# Fitting a helical minibinder to the strands of a cytoplasmic protein

A tryptophan lies on one strand of this target, a cytoplasmic protein, offering its broad ring to a binder. Hydrophobic side chains line the neighbouring strands, with charged residues around them. The starting design, a 76-residue minibinder, covered this surface with four helices.

Target: MDLDPVVTNPDAYRVIFENDRVRVLEYRDQPGHRTQPHQHPDSVMYTLSSFRRKLGVGGREVEVELQAGEARWLDAQEHYGENIGDSPTHTIFVELKEPAPGAAPGAAPAGGQPLGPSA

Starting binder: QKLSSSAARIKQIWKNPELFKDVLDGFKKAIKYILDELKKNGELDEDLEKLLTEEPEEKFLKAIFNAAKNDKSFFQ

The two are predicted to dock like this:
Amino acid sequence: MDLDPVVTNPDAYRVIFENDRVRVLEYRDQPGHRTQPHQHPDSVMYTLSSFRRKLGVGGREVEVELQAGEARWLDAQEHYGENIGDSPTHTIFVELKEPAPGAAPGAAPAGGQPLGPSA
Amino acid sequence: QKLSSSAARIKQIWKNPELFKDVLDGFKKAIKYILDELKKNGELDEDLEKLLTEEPEEKFLKAIFNAAKNDKSFFQ
Repeated sequence: MDLDPVVTNPDAYRVIFENDRVRVLEYRDQPGHRTQPHQHPDSVMYTLSSFRRKLGVGGREVEVELQAGEARWLDAQEHYGENIGDSPTHTIFVELKEPAPGAAPGAAPAGGQPLGPSA
Repeated sequence: QKLSSSAARIKQIWKNPELFKDVLDGFKKAIKYILDELKKNGELDEDLEKLLTEEPEEKFLKAIFNAAKNDKSFFQ
């Protein structure tokens, strides 16, 4: 199953730039929008709107509230997202194409999967 | 003793000048693209223009640095 955000959610994610090392996406939605599940690689987010979102995976859910103009690291993760606020989501993602160096297969599951951006 | 996944990735960025350049250039291109599209569509207001033009690269780099700073092994 292809969990690439631009394949699973083509109406919300747009590719702006891509080369061998990075891919840059723009994400836009409206209040109430819920994505299909998708997989992000390691990336850095930059927010262009203030928003409140629910992110979920495997029965876990978290709420994330960010203000416009925030930059945050996003660990590679699978999730779905829902805009539960009253303003649009508008975000840039700069995705890294190569996996983390030295990552052992299965090492990521220990202690729970990351869900949401880092503080 | 072991690096976290984020710390390993950020260390890779800092040790690889071509990757670092591509990350930063990609961000800059996104900013310009979105700024141009918002102007074209009449969607650009003063607050959003500030976000796209006032040191967005500095904020972006701070996020990378802050993720690295929170992992002590990164700075050893």

All structures and outcomes here were computed, so they are plausible predictions that no experiment has verified. Each mutant was made from the best design so far, the incumbent, and compared with it.

## Helix 2 and the strand surface

S6M+L19M+A30Y+F60Y, within the binding region, was predicted to strongly disfavor binding. The model found no reliable pose. The starting binder's Ser6 had hydrogen-bonded to target Trp73 and Asp75, while Leu19, Ala30 and Phe60 made close contacts, so any of the changes could have been responsible.

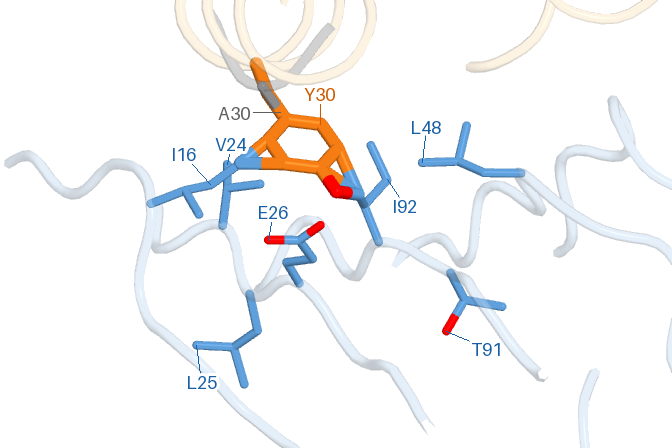
A30Y near target Ile16, Val24 and Ile92, with the old side chain gray, the new one orange and target residues blue. Throughout, dashed lines are the polar contacts of just the one model drawn; the text goes by what most predictions agree on, which may be fewer bonds.

Taken on its own, V23M appeared to favor binding in the model. The binder's valine in helix 2 had only grazed the surface, whereas methionine settled against target Val94 and Leu96. Its longer, flexible side chain probably reached an underused hydrophobic patch. This mutant became the incumbent.

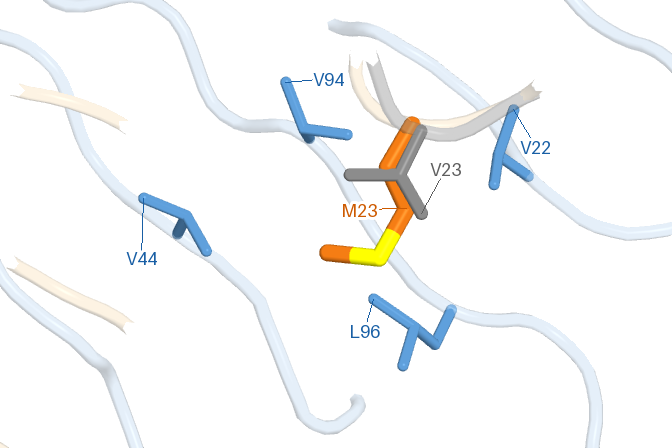
V23M beside target Val22, Val44, Val94 and Leu96.

Predicted affinity after A30F stood far below the incumbent's. The ring kept alanine's contacts with target Ile16 and Ile92 and added Val24, Glu26 and Leu48. However, binder Tyr33 and Ile34 lost contacts, suggesting that the extra bulk propped the helix away from the strands.

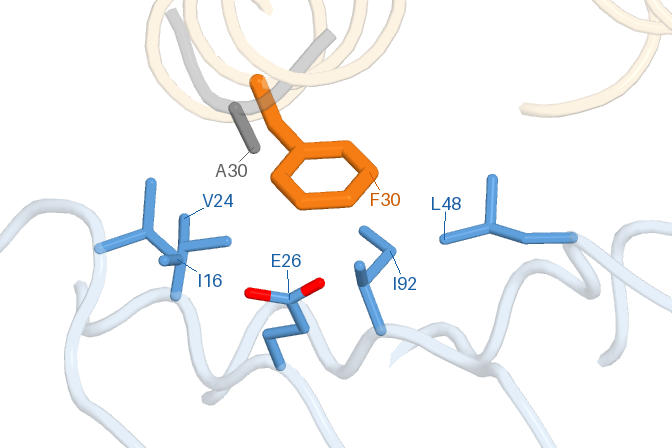
A30F among target Ile16, Val24, Glu26, Leu48 and Ile92.

## Around the target's Tyr46 and Val94

A8Q+I34H+D47E+L51I was predicted to have a neutral influence on binding. Binder His34 hydrogen-bonded to target Glu26 and His90 but gave up isoleucine's contact with Ile16, and Met23 slipped off target Val94. Gains and losses may have cancelled.

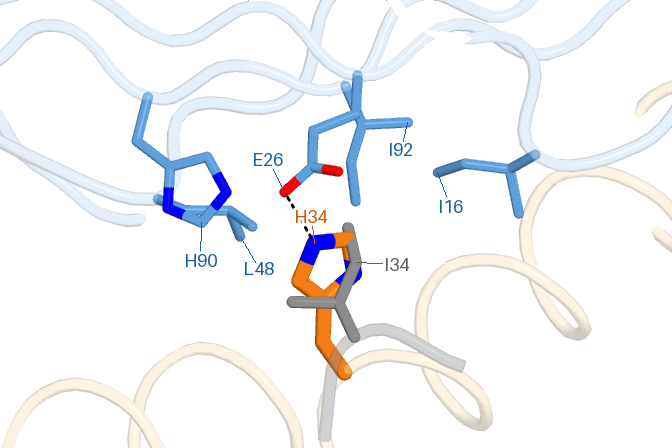
I34H near target Glu26, His90 and Ile92.

As a set, M23L+L48W+L51M+P56M appeared strongly unfavorable in the prediction. Binder Leu23 kept methionine's partners, and Trp48 found no new ones. Position 51 lost its backbone hydrogen bond to target Tyr46, and Met56 lost proline's contact with that ring. Weaker packing there may have contributed.

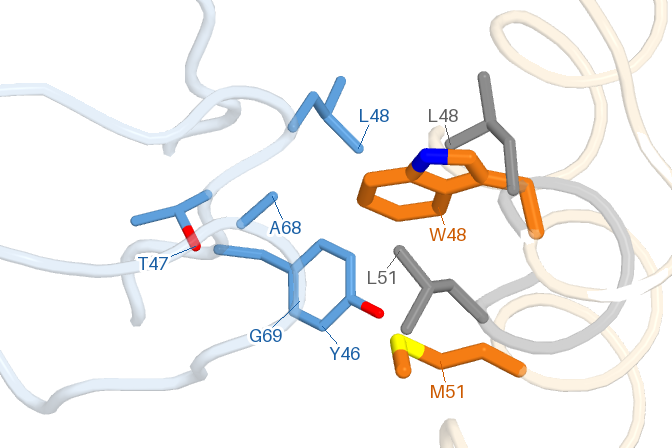
L51M and L48W near target Tyr46, Leu48 and Gly69, with the old binder laid onto the new pose.

Computed affinity after I10M+M23F+I31V+P56I stood about level with the incumbent's. Binder Phe23 extended methionine's reach to target Val22, Val44 and Trp73, so this patch could evidently house a ring. Meanwhile, binder Ile56 only brushed target Tyr46, and Asp22 lost its hydrogen bond to target Asn19.

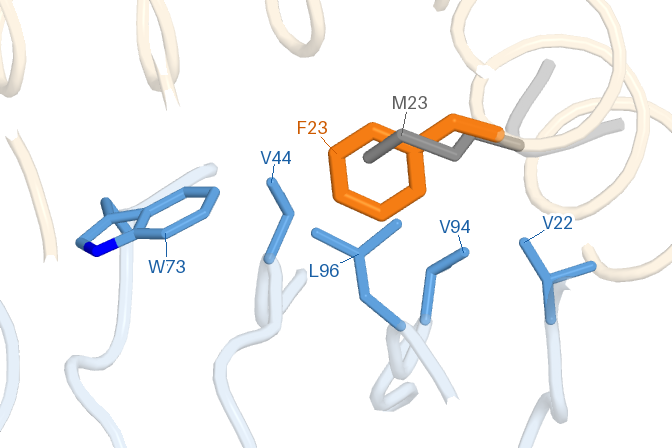
M23F among target Val22, Val44, Trp73, Val94 and Leu96.

M23Y+G26Y+K59Q+A63F was predicted to weaken binding greatly. Binder Tyr23 left target Val94 and hydrogen-bonded to Glu98, while Gln59 lost lysine's bond to the backbone of target Gly69. Rings also replaced the small residues at binder positions 26 and 63, possibly crowding the interface.

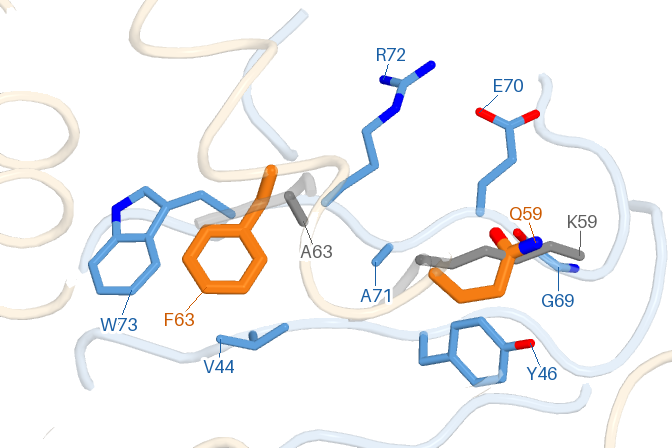
A63F and K59Q near target Val44, Tyr46, Gly69 and Trp73.

## The charged rim

Taken together, E18A+E43K+L48I+L51I appeared binding-neutral in the model. Binder Glu18 and Glu43 had formed salt bridges with target Arg21 and Arg28, respectively, and both bridges vanished. Such pairs may be worth little where water competes for the charges.

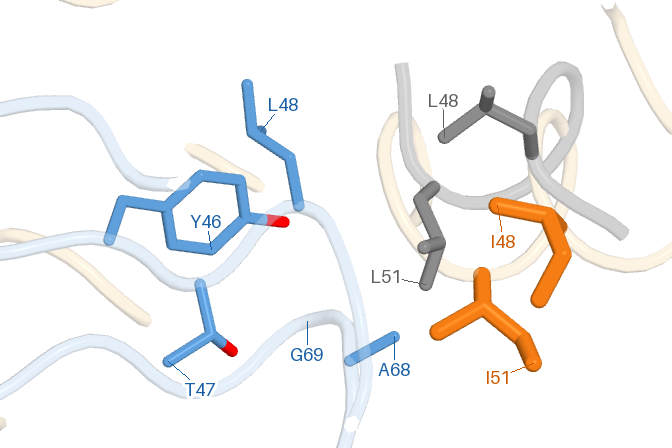
L51I and L48I near target Tyr46, Leu48 and Ala68.

Predicted affinity after R9G stood roughly level with the incumbent's. The arginine in helix 1 had bridged to target Asp42, hydrogen-bonded to the Glu98 backbone and lain against Trp73 and Leu96. Glycine kept only glancing contact, and the contacts do not explain why that cost so little.

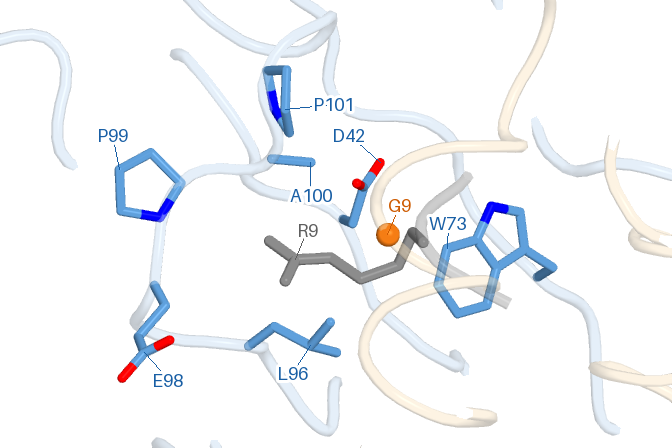
R9G near target Asp42, Trp73, Leu96 and Glu98.

E43K, in a binder loop, had a neutral influence on predicted binding. The charge reversal broke the salt bridge to target Arg28, while binder Glu37 formed one with target Arg14, albeit near the like-charged Glu26. The original bridge seemed dispensable.

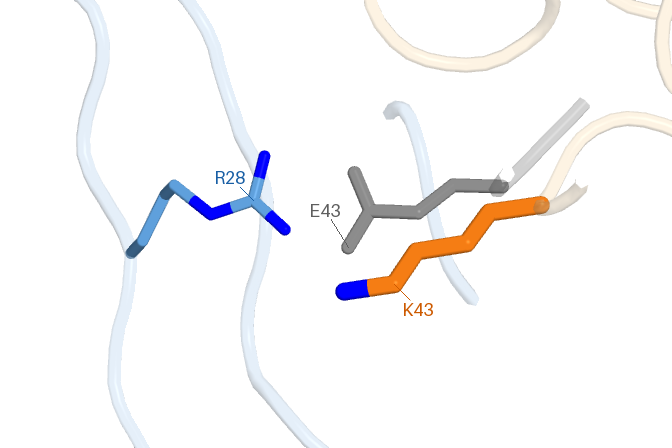
E43K beside target Arg28.

On its own, L19K appeared to disfavor binding in the model. The binder's leucine had rested against target Arg21. Lysine traded that contact for a salt bridge with target Glu98, and binder Asp22 lost its bond to target Asn19. The new charge pair probably could not repay the lost packing.

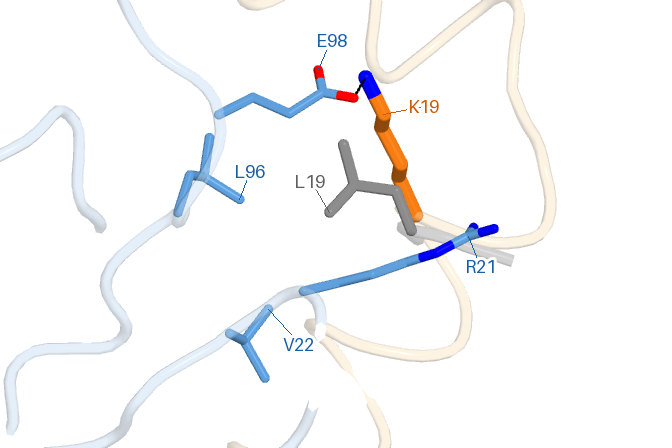
L19K near target Arg21, Leu96 and Glu98.

## Along helices 2 and 4

Computed affinity after I10A+K29V+I31L+E43L stood above the incumbent's. Binder Leu31 kept isoleucine's contact with target Tyr46 and also reached Ile92, while the other three positions lost steady target contact. Binder Ala30 now met target Val24, and Glu37 paired with target Arg14. Helix 2 may have seated better, though no single change could be credited. All four were carried forward, joining V23M in the new incumbent.

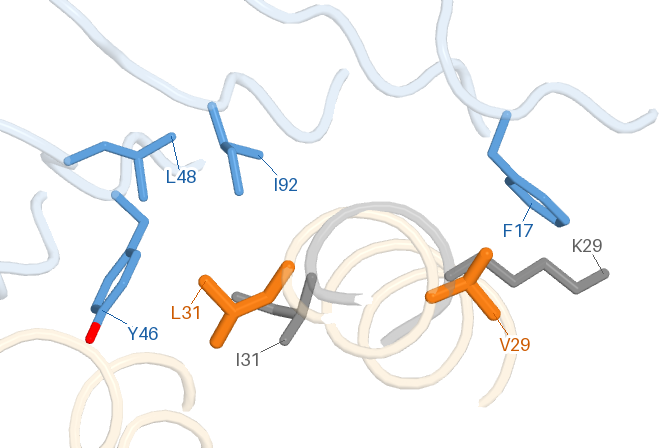
I31L and K29V near target Phe17, Tyr46 and Ile92.

R9M+L19G+Y33F+F60L was predicted to strongly disfavor binding. No dependable pose emerged. Since the binder had earlier tolerated losing Arg9, suspicion fell more on shrinking Leu19, which lay against target Arg21 and Leu96, or Phe60, which covered target Val44 and Val94.

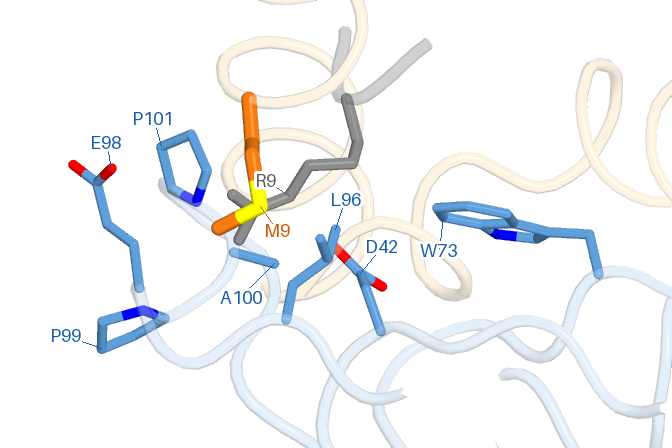
R9M near target Asp42, Trp73 and Leu96, with the mutant laid onto the earlier design's pose.

As a group, L51N+K59V+A63W+A67F appeared highly unfavorable in the prediction. The binder's alanines in helix 4 had sat against target Ala71, Arg72 and Trp73. The rings reached more residues, but the pose shifted, suggesting there was too little room. Binder Val59 also lost the hydrogen bond to target Gly69.

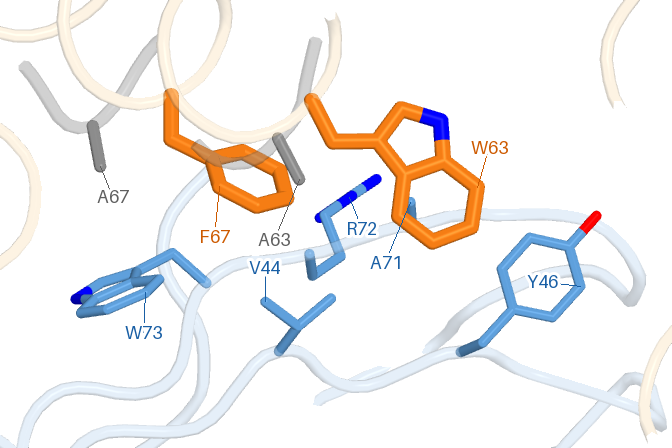
A63W and A67F against target Val44, Tyr46, Ala71, Arg72 and Trp73.

Predicted affinity after M23I+L52E+P56D+A63F stood far below the incumbent's. The pose shifted, and binder Ile23 met target Arg21 instead of Val94 and Leu96. The other changed positions lost steady contact. Acids were probably poor substitutes for the leucine and proline that had lain by target Leu48 and Tyr46.

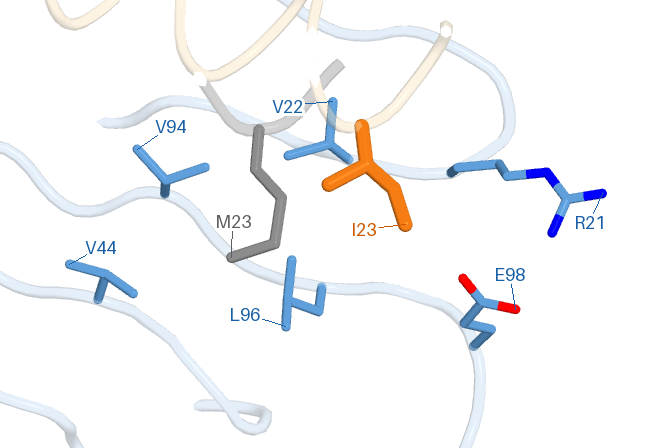
M23I near target Arg21, Val94 and Leu96.

## The target's Ile92 and its surroundings

I34Y, within the binding region, was predicted to disfavor binding. Tyrosine kept the contact with target Leu48 and reached His90 but left Glu26 and Ile92. Binder Phe27 and Leu31 also lost target Ile92. The smaller histidine had been tolerated here in an earlier combination, so tyrosine may simply have been too long.

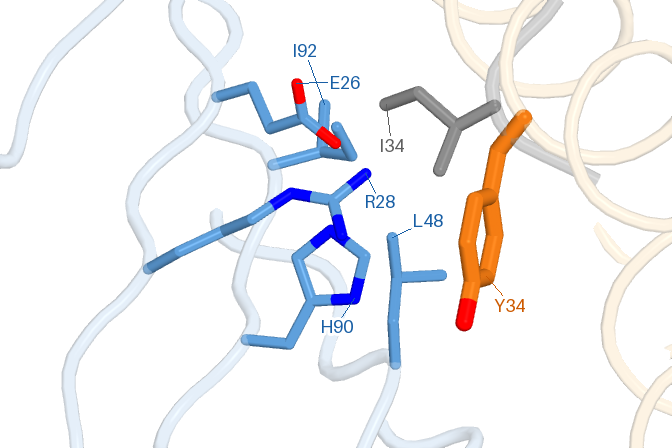
I34Y near target Glu26, Leu48, His90 and Ile92.

Taken together, S5V+L19I+F27W+L31Y appeared to strongly disfavor binding in the model. Binder Trp27 kept phenylalanine's partners, but Tyr31 lost target Ile92, Ile19 lost target Leu96, and Ala30 lost target Val24. The larger aromatics may have disturbed the fit of helix 2.

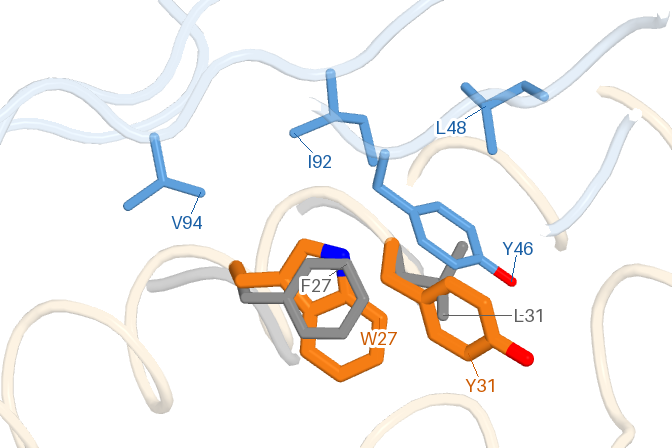
F27W and L31Y beside target Tyr46, Ile92 and Val94.

Computed affinity after D22E+M23K+L31R+E37F stood far below the incumbent's. The model could not place the binder with confidence. Charges had replaced binder Met23 and Leu31, both facing hydrophobic target residues, where shedding water would probably be costly. The changes also altered Asp22 and Glu37, the binder's partners for target Arg21 and Arg14.

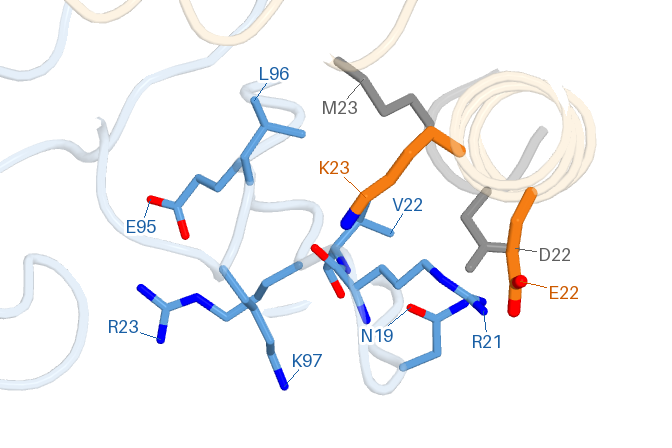
M23K and D22E near target Asn19, Arg21 and Leu96, with the mutant laid onto the earlier design's pose.

## The whole interface

The best design carried I10A+V23M+K29V+I31L+E43L. It was predicted to bind far better than the starting design, with a confidently modelled interface.

Final binder: QKLSSSAARAKQIWKNPELFKDMLDGFKVALKYILDELKKNGLLDEDLEKLLTEEPEEKFLKAIFNAAKNDKSFFQ

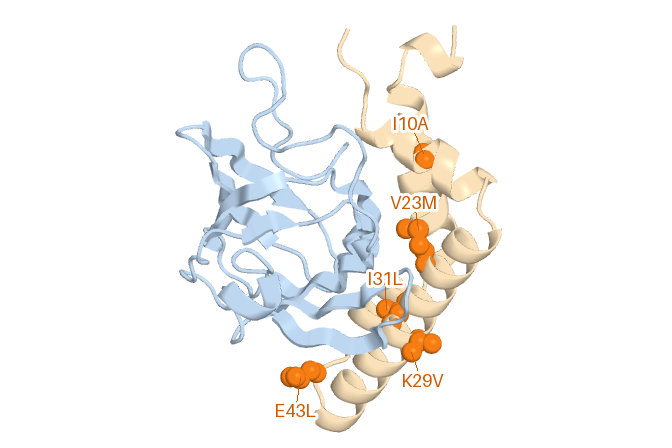
The final complex, with the target pale blue, the binder pale orange and side chains that differ from the start as orange spheres.

The predictions favor a close hydrophobic fit along helix 2. That means methionine at binder position 23, reaching target Val94 and Leu96, with phenylalanine a possible alternative. It also means Phe27 and Leu31 against target Tyr46 and Ile92, a small Ala30, a medium-sized residue such as Ile34, and leucine rather than lysine at 19.

Elsewhere, on evidence from combined changes only, they favor keeping binder Leu52 and Pro56 by target Tyr46, Phe60 over target Val44 and Val94, and alanines at 63 and 67 beside the Trp73 strand. The salt bridges from binder Arg9, Glu18 and Glu43 looked optional. The predictions argue against large rings where a helix already lies close to the target, and against charges facing its hydrophobic patches, however many new contacts such changes seem to offer.